Target, a phage tail assembly protein from Pseudomonas: MPSWLSVTTDQAVVTLTCPSEINGVSVDKLPLRSPTVGDVRAANRDAAGDAEQRELVLFASLAGAPIADLEGLKLVDFNRLQAGYFRMDQDDGI

Starting nanobody, numbered sequentially along its chain: QVQLQESGGGLVQAGGSLRLSCAASGHTFSIKVIGWFRQAPGKEREFVGAILWSRGYTSYADSVKDRFTISRDNAKNTVYLEMNNLKPEDTAVYYCAAMAFLAGSIRRPSEYDYWGQGTQVTVSS

The predicted pose of the binder on its target:
């Protein structure tokens, strides 16, 4: 597990390379909660079939933040969120 | 657009090993995940494993973990599936697939945007 990533059954917490404004607050860590089937379905409806938009809608929902705040992240930090998401969608440890 | 081509399939005895390759071409910068799936006759496509393109993190189905390894050669835009201690139940057509956006489960075939043609793996007893 890299030093900037902490994954549990309930969430992935990503340490950002650069503090970013999320919900009006400067944060250096961003939690993504573990997605449910409902989260994925809601993101699909909201994105109207656009897979890139669906990713942004989904990640914004998991982070509890508006899409615009995620669009303000450095690309390297968004890539860290993607790694956290991938790790949460990994084997459930059975 | 991304094109994927599997190779390396064949006939192998139980307990043997085989390495499959998945060569990616086209707009490979858009790839986020490469997944391996397999389909036995009369069954649905089954998740085998996946690799995160950017960092090399891997995830495996329980049925194949400890026996299968996914790796990437960044210089060749190629992903490998190393299959060890093969069993007759591993007999299937193996597919590689690419996901451009992490917009759903890495384990679901419907979330993958691009697919290879498949390569047959047959494990004899």

All structures and binding outcomes described here were computed predictions, not measurements.

## Candidate 1: L102N

Leu102, in the binder's CDR3, lay against target Phe59, Gln82 and Tyr85, and its backbone hydrogen-bonded to target Glu55. Compared with the starting design, L102N produced far looser predicted binding. The complex could not be modelled reliably, and leucine was retained. A polar amide probably suited the two aromatic neighbours poorly, since burying it would cost hydrogen bonds to water.

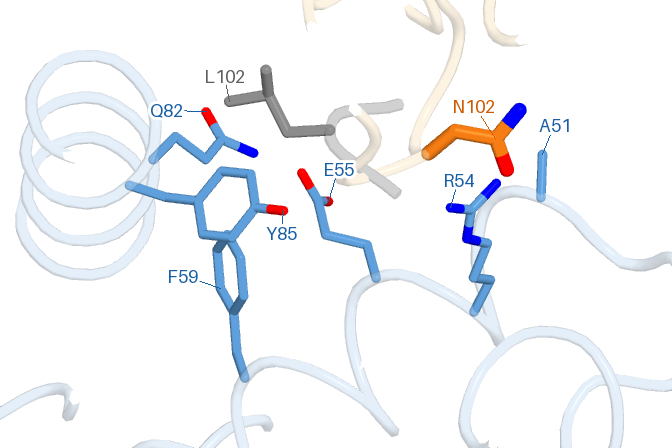
L102N, with the old side chain in gray, the new one in orange, and target residues including Phe59, Gln82 and Tyr85 in blue. These views use one predicted model apiece and draw its polar contacts as dashes; only those that persist from model to model count as bonds in the text.

## Candidate 2: R55E and Y57M

In CDR2, Arg55 rested on target Trp4 near the positively charged Arg80, while binder Tyr57 touched target Pro2, Ala83, Phe86 and Arg87. Against the starting design, the R55E/Y57M variant won on predicted affinity, and both mutations were carried forward. Binder Glu55 still met Trp4, and Met57 kept all the tyrosine's partners except Ala83. Relief of charge repulsion was a plausible cause, although the flexible methionine may also have contributed.

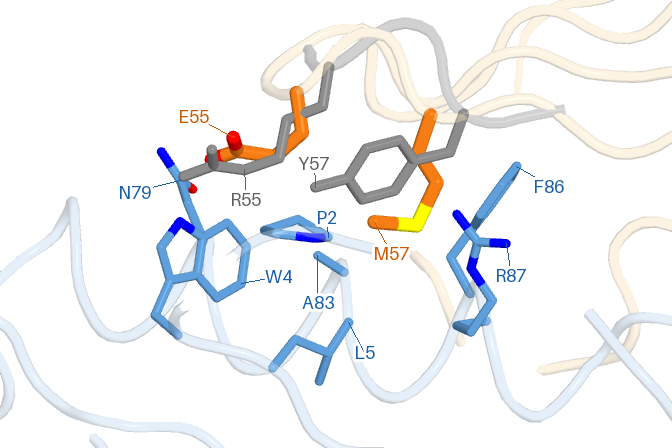
R55E and Y57M beside target Pro2, Trp4, Ala83, Phe86 and Arg87.

## Candidate 3: I51L

Ile51 of CDR2 only grazed target Phe86. Modelled in complex with the target, the I51L variant was seemingly a stronger binder, and it became the best design so far. Leucine made equally little contact, so the interface did not explain the gain. Moving the side chain's branch point may have improved packing within the nanobody.

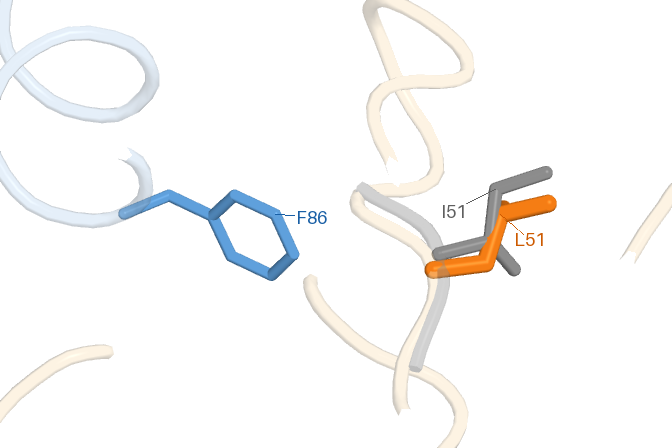
I51L near target Phe86.

## Candidate 4: L102A

This mutation shortened the binder leucine that contacted target Glu55, Phe59, Gln82 and Tyr85. Given L102A, predicted binding dropped below that of the best design so far, and leucine stayed. Alanine merely brushed Glu55. Binder Lys32 and Phe101 also lost their packing on target Gln82 and Glu55, respectively, and binder Ala103 lost its backbone hydrogen bond to target Arg54. In this setting, nothing appeared to compensate for the missing side chain.

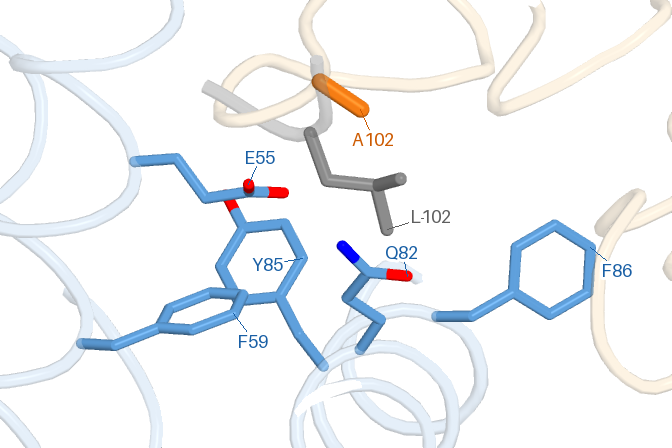
L102A among target Glu55, Phe59, Gln82 and Tyr85.

## Candidate 5: L51P

The binder was changed by L51P, at the leucine in marginal contact with target Phe86. What followed was a large predicted impairment relative to the best design so far, and the mutation was discarded. No dependable model of the complex emerged. Proline restricts the backbone and lacks an amide hydrogen, so it may have distorted the base of CDR2.

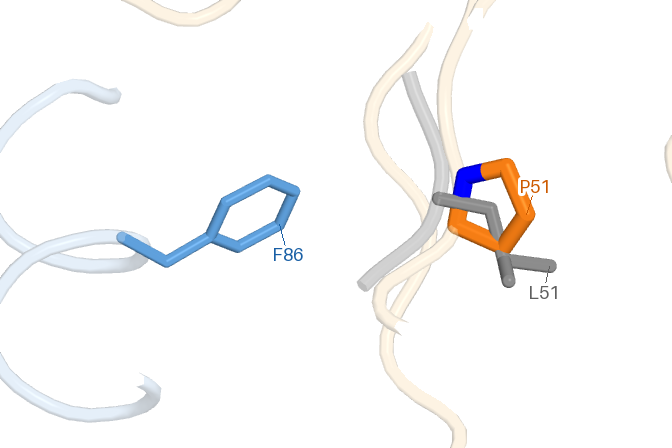
L51P with target Phe86.

## Candidate 6: L52Y

Leu52 of CDR2 sat against target Ala83 and Phe86. Versus the best design so far, L52Y was predicted to bind far worse and was rejected. The binder's placement was too uncertain for its contacts to be read. A long, rigid phenol was perhaps hard to accommodate where the more compact leucine had met the target helix.

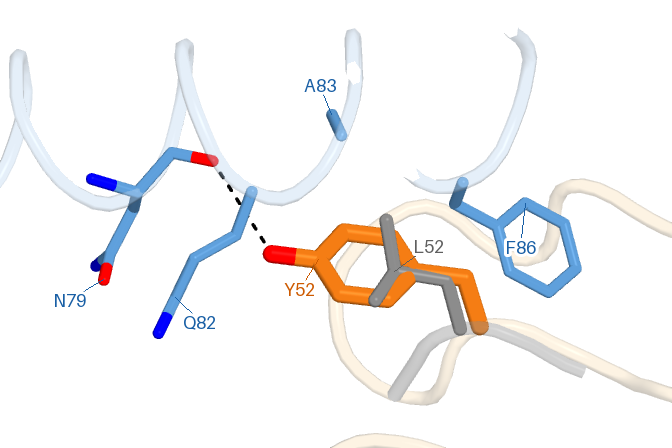
L52Y beside target Asn79, Gln82, Ala83 and Phe86.

## Candidate 7: E55D and L102T

Binder Glu55 leaned on target Trp4, while binder Leu102 engaged the target's own Glu55, Phe59, Gln82 and Tyr85. Compared with the best design so far, E55D with L102T produced much looser computed binding, and neither was kept. There was no trustworthy complex to inspect. Threonine, like asparagine, may have been too polar for the aromatic patch, but the shorter reach of aspartate could also have mattered.

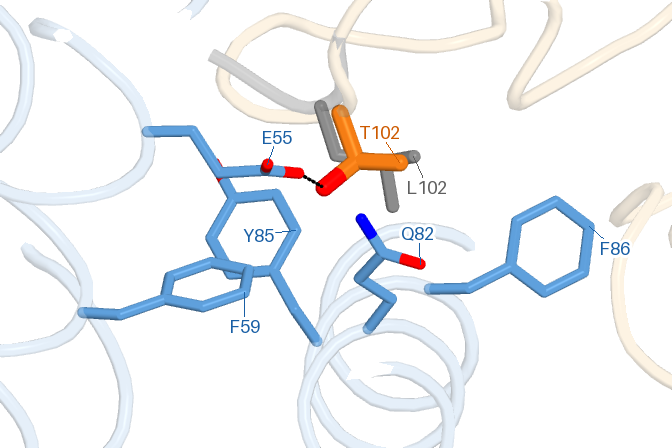
L102T among target Glu55, Phe59, Gln82 and Tyr85.

## Candidate 8: A50W and G104L

Binder Ala50 touched target Phe86, and the backbone of Gly104 in CDR3 hydrogen-bonded to target Tyr85. Against the best design so far, the A50W/G104L variant lost heavily on predicted affinity and was set aside. Its bound arrangement remained unresolved. Both mutations put bulk where very small residues had approached the target, so crowding at either site was plausible.

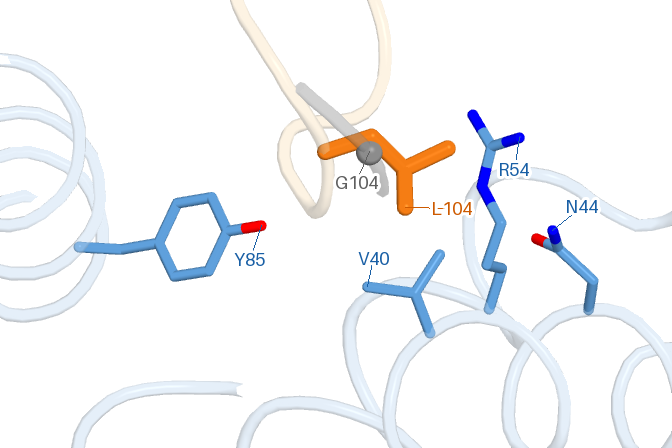
G104L near target Val40, Asn44, Arg54 and Tyr85.

## Candidate 9: L51G and L52Y

Binder Leu51 scarcely reached target Phe86, whereas its neighbour Leu52 pressed on both that ring and Ala83. In the modelled complex, the L51G/L52Y variant seemed a far weaker binder than the best design so far, and both leucines stayed.

Tyr52 contacted target Gln82, Ala83 and Phe86 and hydrogen-bonded to the backbone of Asn79. Binder Lys32 gained hydrogen bonds to Asn79 and Gln82, but binder Ser59 left Phe86 and Ser105 lost its bond to target Asp89. Tyrosine may have shifted the binder out of its preferred fit. Because L52Y alone had already fared badly, glycine's share was unclear.

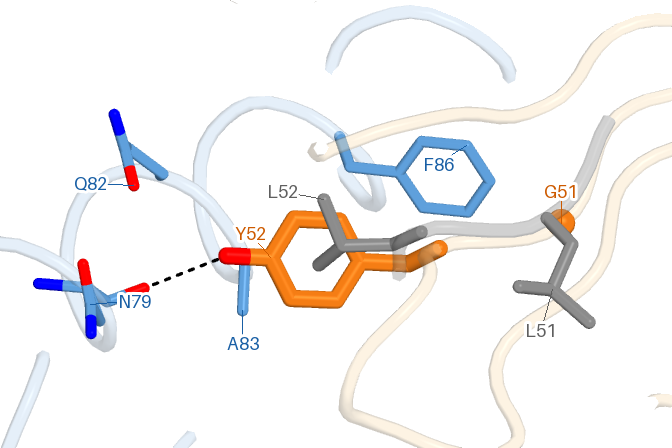
L51G and L52Y with target Asn79, Gln82, Ala83 and Phe86.

## Candidate 10: T58S and G104I

Binder Thr58 lay at the fringe of target Phe86, and binder Gly104 made its backbone bond to target Tyr85. Given T58S and G104I, computed binding fell relative to the best design so far, and the pair was dropped. Ser58 only skimmed target Phe86 and Gln90. Ile104 kept the bond and reached target Val40 and Arg54, but binder Lys32, Phe101 and Ala103 lost the same contacts as with L102A. The added bulk may have displaced the loop, although neither mutation was tested alone.

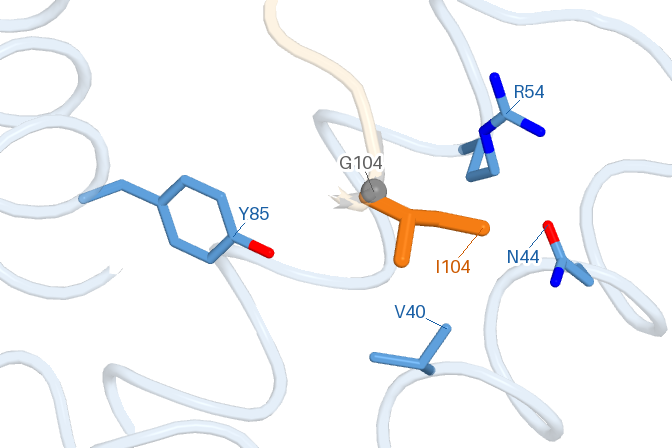
G104I beside target Val40, Asn44, Arg54 and Tyr85.

## Candidate 11: K32Y and S54G

Lys32 of CDR1 rested against target Gln82, and Ser54 of CDR2 just reached target Asn79. The binder was changed by K32Y and S54G, with no net effect on predicted binding, so the best design so far stood. Tyr32 and Gly54 preserved those contacts. Nearby interactions were traded, apparently evenly: target Gln82 met binder Leu52 instead of Leu102, and the backbone bond to target Arg54 passed from binder Ala103 to Leu102.

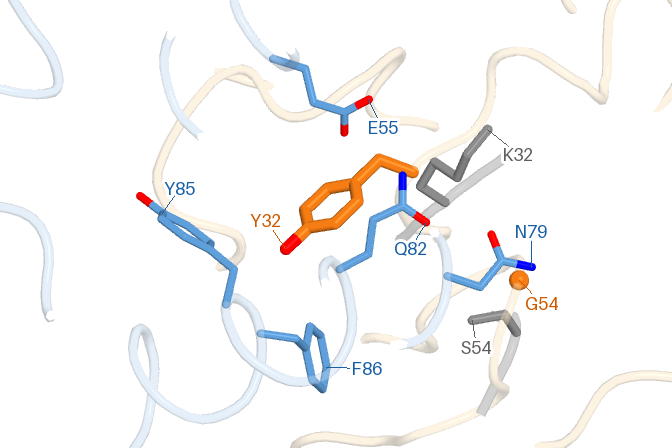
K32Y and S54G with target residues including Asn79 and Gln82.

## Candidate 12: F101Y

Phe101 of CDR3 lay across target Ala51, Glu52 and Glu55. Versus the best design so far, F101Y was predicted to bind about equally well and was not adopted. Tyrosine covered the same residues, suggesting that its hydroxyl added little. Binder Ala103 lost its backbone bond to target Arg54, which therefore seemed dispensable.

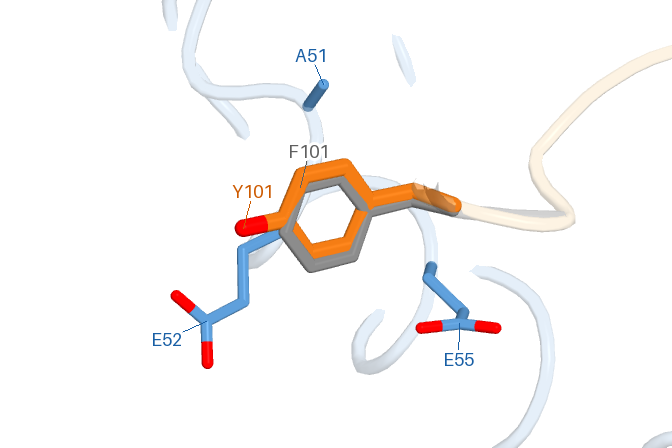
F101Y against target Ala51, Glu52 and Glu55.

## Candidate 13: S54F and E55L

Binder Ser54 made glancing contact with target Asn79, and binder Glu55 lay on target Trp4. Compared with the best design so far, S54F with E55L produced looser predicted binding, and neither was retained. Phe54 settled against Asn79 and Leu55 still met Trp4, so the contacts did not account for the decline. These positions may prefer polar residues, and losing the negative charge near target Arg80 could have been a cost.

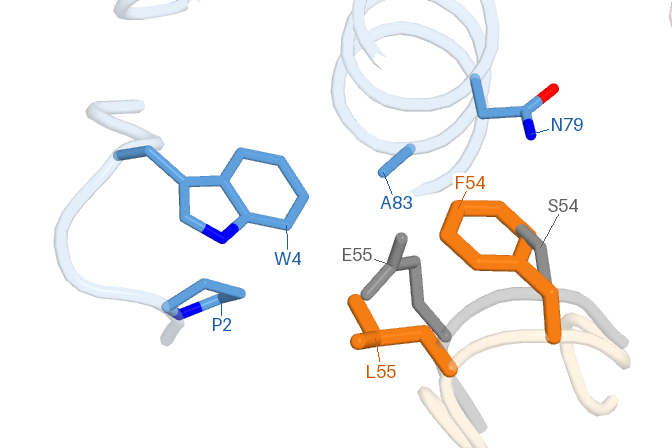
S54F and E55L near target Pro2, Trp4, Asn79 and Ala83.

## Candidate 14: G104D

Binder Gly104 held target Tyr85 through its backbone alone. Against the best design so far, the G104D variant lost by a wide margin on predicted affinity, and glycine remained. Asp104 kept that bond and touched target Val40. Binder Ala103 switched its backbone bond from target Arg54 to Tyr85, and binder Ile106 no longer packed against target Asp89. Aspartate formed no salt bridge with Arg54, so it probably crowded the loop while placing an unpaired charge beside a nonpolar valine.

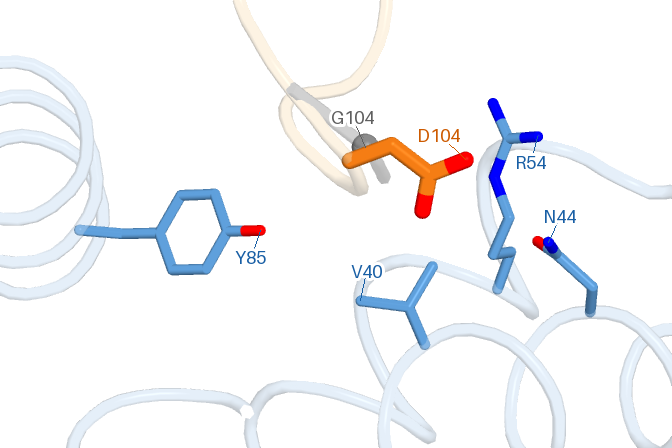
G104D among target Val40, Asn44, Arg54 and Tyr85.

## Candidate 15: K32H and L52N

Binder Lys32 contacted target Gln82, and binder Leu52 covered target Ala83 and Phe86. Modelled with the target, the K32H/L52N variant appeared a much weaker binder than the best design so far and was rejected. His32 added a hydrogen bond to Gln82, and Asn52 kept leucine's partners. Target Arg54, however, lost both its salt bridge to binder Glu111 and its bond to binder Ala103. That disruption, or an amide lying on a hydrophobic surface, may have been responsible, but the two mutations could not be separated.

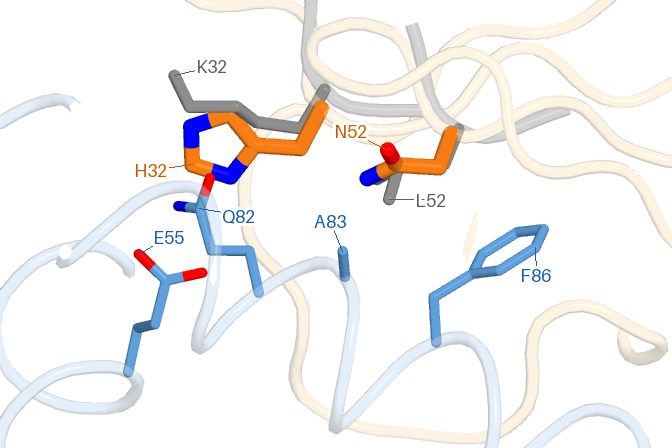
K32H and L52N beside target Glu55, Gln82, Ala83 and Phe86.

## Candidate 16: L51A and S105T

Binder Leu51 hardly met target Phe86, while Ser105 of CDR3 hydrogen-bonded to target Asp89. Given L51A and S105T, predicted binding dropped far below that of the best design so far, and both were discarded. Thr105 kept the bond and binder Ala51 remained peripheral, leaving no explanation in the contacts. Weaker internal support for CDR2 would fit the other results at position 51, though threonine's extra methyl group could also have strained CDR3.

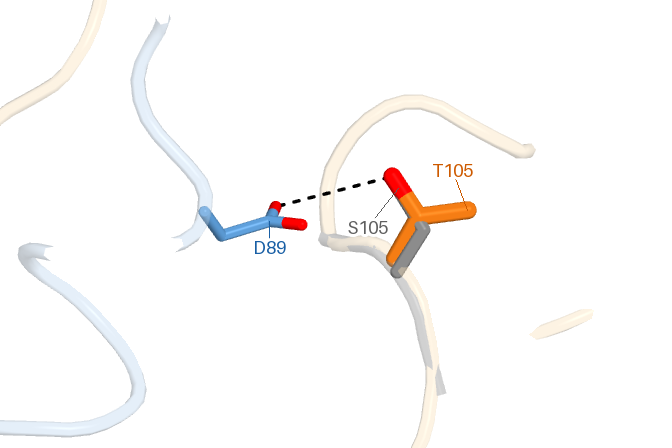
S105T next to target Asp89.

## Candidate 17: F101H and L102A

Binder Phe101 spanned target Ala51, Glu52 and Glu55, while binder Leu102 touched target Phe59, Gln82 and Tyr85 and bonded to Glu55 through its backbone. The binder was changed by F101H and L102A. What followed was a predicted enhancement over the best design so far, and both mutations were kept.

His101 lay against target Ala51, Arg54 and Glu55 and hydrogen-bonded to Arg54. Ala102 retained the backbone bond and the Gln82 contact. In CDR2, Leu52 gained packing on target Gln82, Ser54 hydrogen-bonded to it, and binder Glu55 reached target Ala83. Binder Lys32, Val33 and Ser105 lost their respective contacts with target Gln82, Phe86 and Asp89. Since L102A alone had been unfavorable, histidine evidently changed the balance, perhaps by letting the binder settle differently. F101H was never tested by itself.

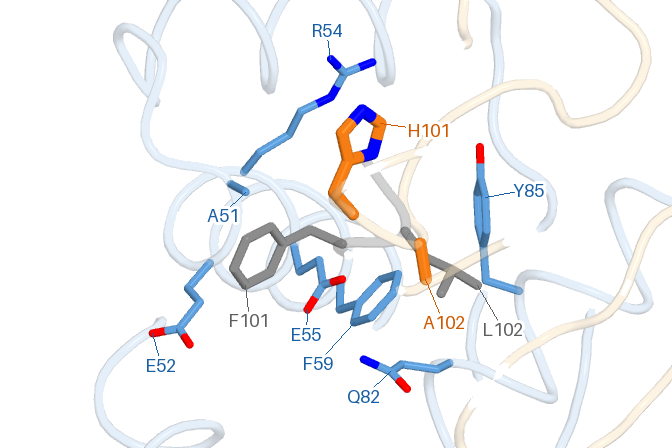
F101H and L102A with target Ala51, Arg54, Glu55, Phe59, Gln82 and Tyr85.

## The resulting design

The best design overall carried I51L, R55E, Y57M, F101H and L102A: QVQLQESGGGLVQAGGSLRLSCAASGHTFSIKVIGWFRQAPGKEREFVGALLWSEGMTSYADSVKDRFTISRDNAKNTVYLEMNNLKPEDTAVYYCAAMAHAAGSIRRPSEYDYWGQGTQVTVSS

It was predicted to bind far better than the starting nanobody, with moderate confidence in the modelled interface.

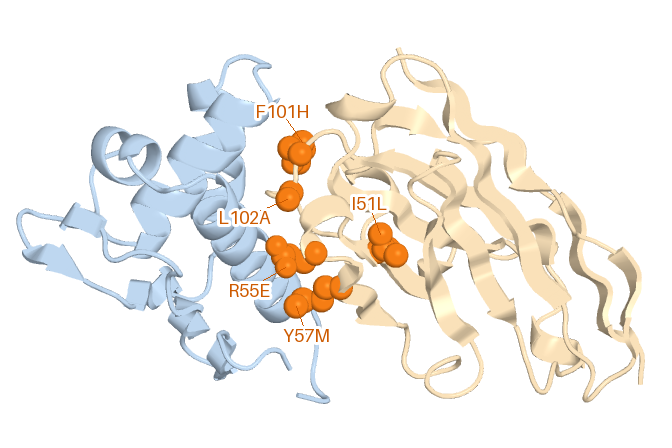
The whole final complex, with the target in pale blue, the binder in pale orange and the side chains that differ from the start as orange spheres.

The predictions favored a nonpolar CDR2 surface around target Phe86 and Ala83, supplied by a small Ala50, an aliphatic Leu52 and Met57, with Ser59 alongside. Leucine was the preferred residue at binder position 51, despite its minimal contact. Toward target Asn79 and Trp4, the favored design had a polar Ser54 and a glutamate in place of Arg55.

In CDR3, the models favored histidine at 101 paired with alanine at 102, whereas leucine served better at 102 beside Phe101. Backbone hydrogen bonds joined binder Ala102, Gly104 and Ile106 to target Glu55, Tyr85 and Asp89, respectively, while binder His101 and Glu111 held target Arg54.

The predictions argued against proline at binder position 51, tyrosine at 52, asparagine at 102 and aspartate at 104. Paired mutations cast less certain doubt on bulk at 50 or 104, very small residues at 51, asparagine at 52, threonine at 102, and hydrophobic replacements at 54 and 55. Added contacts alone did not ensure better predicted binding to this target.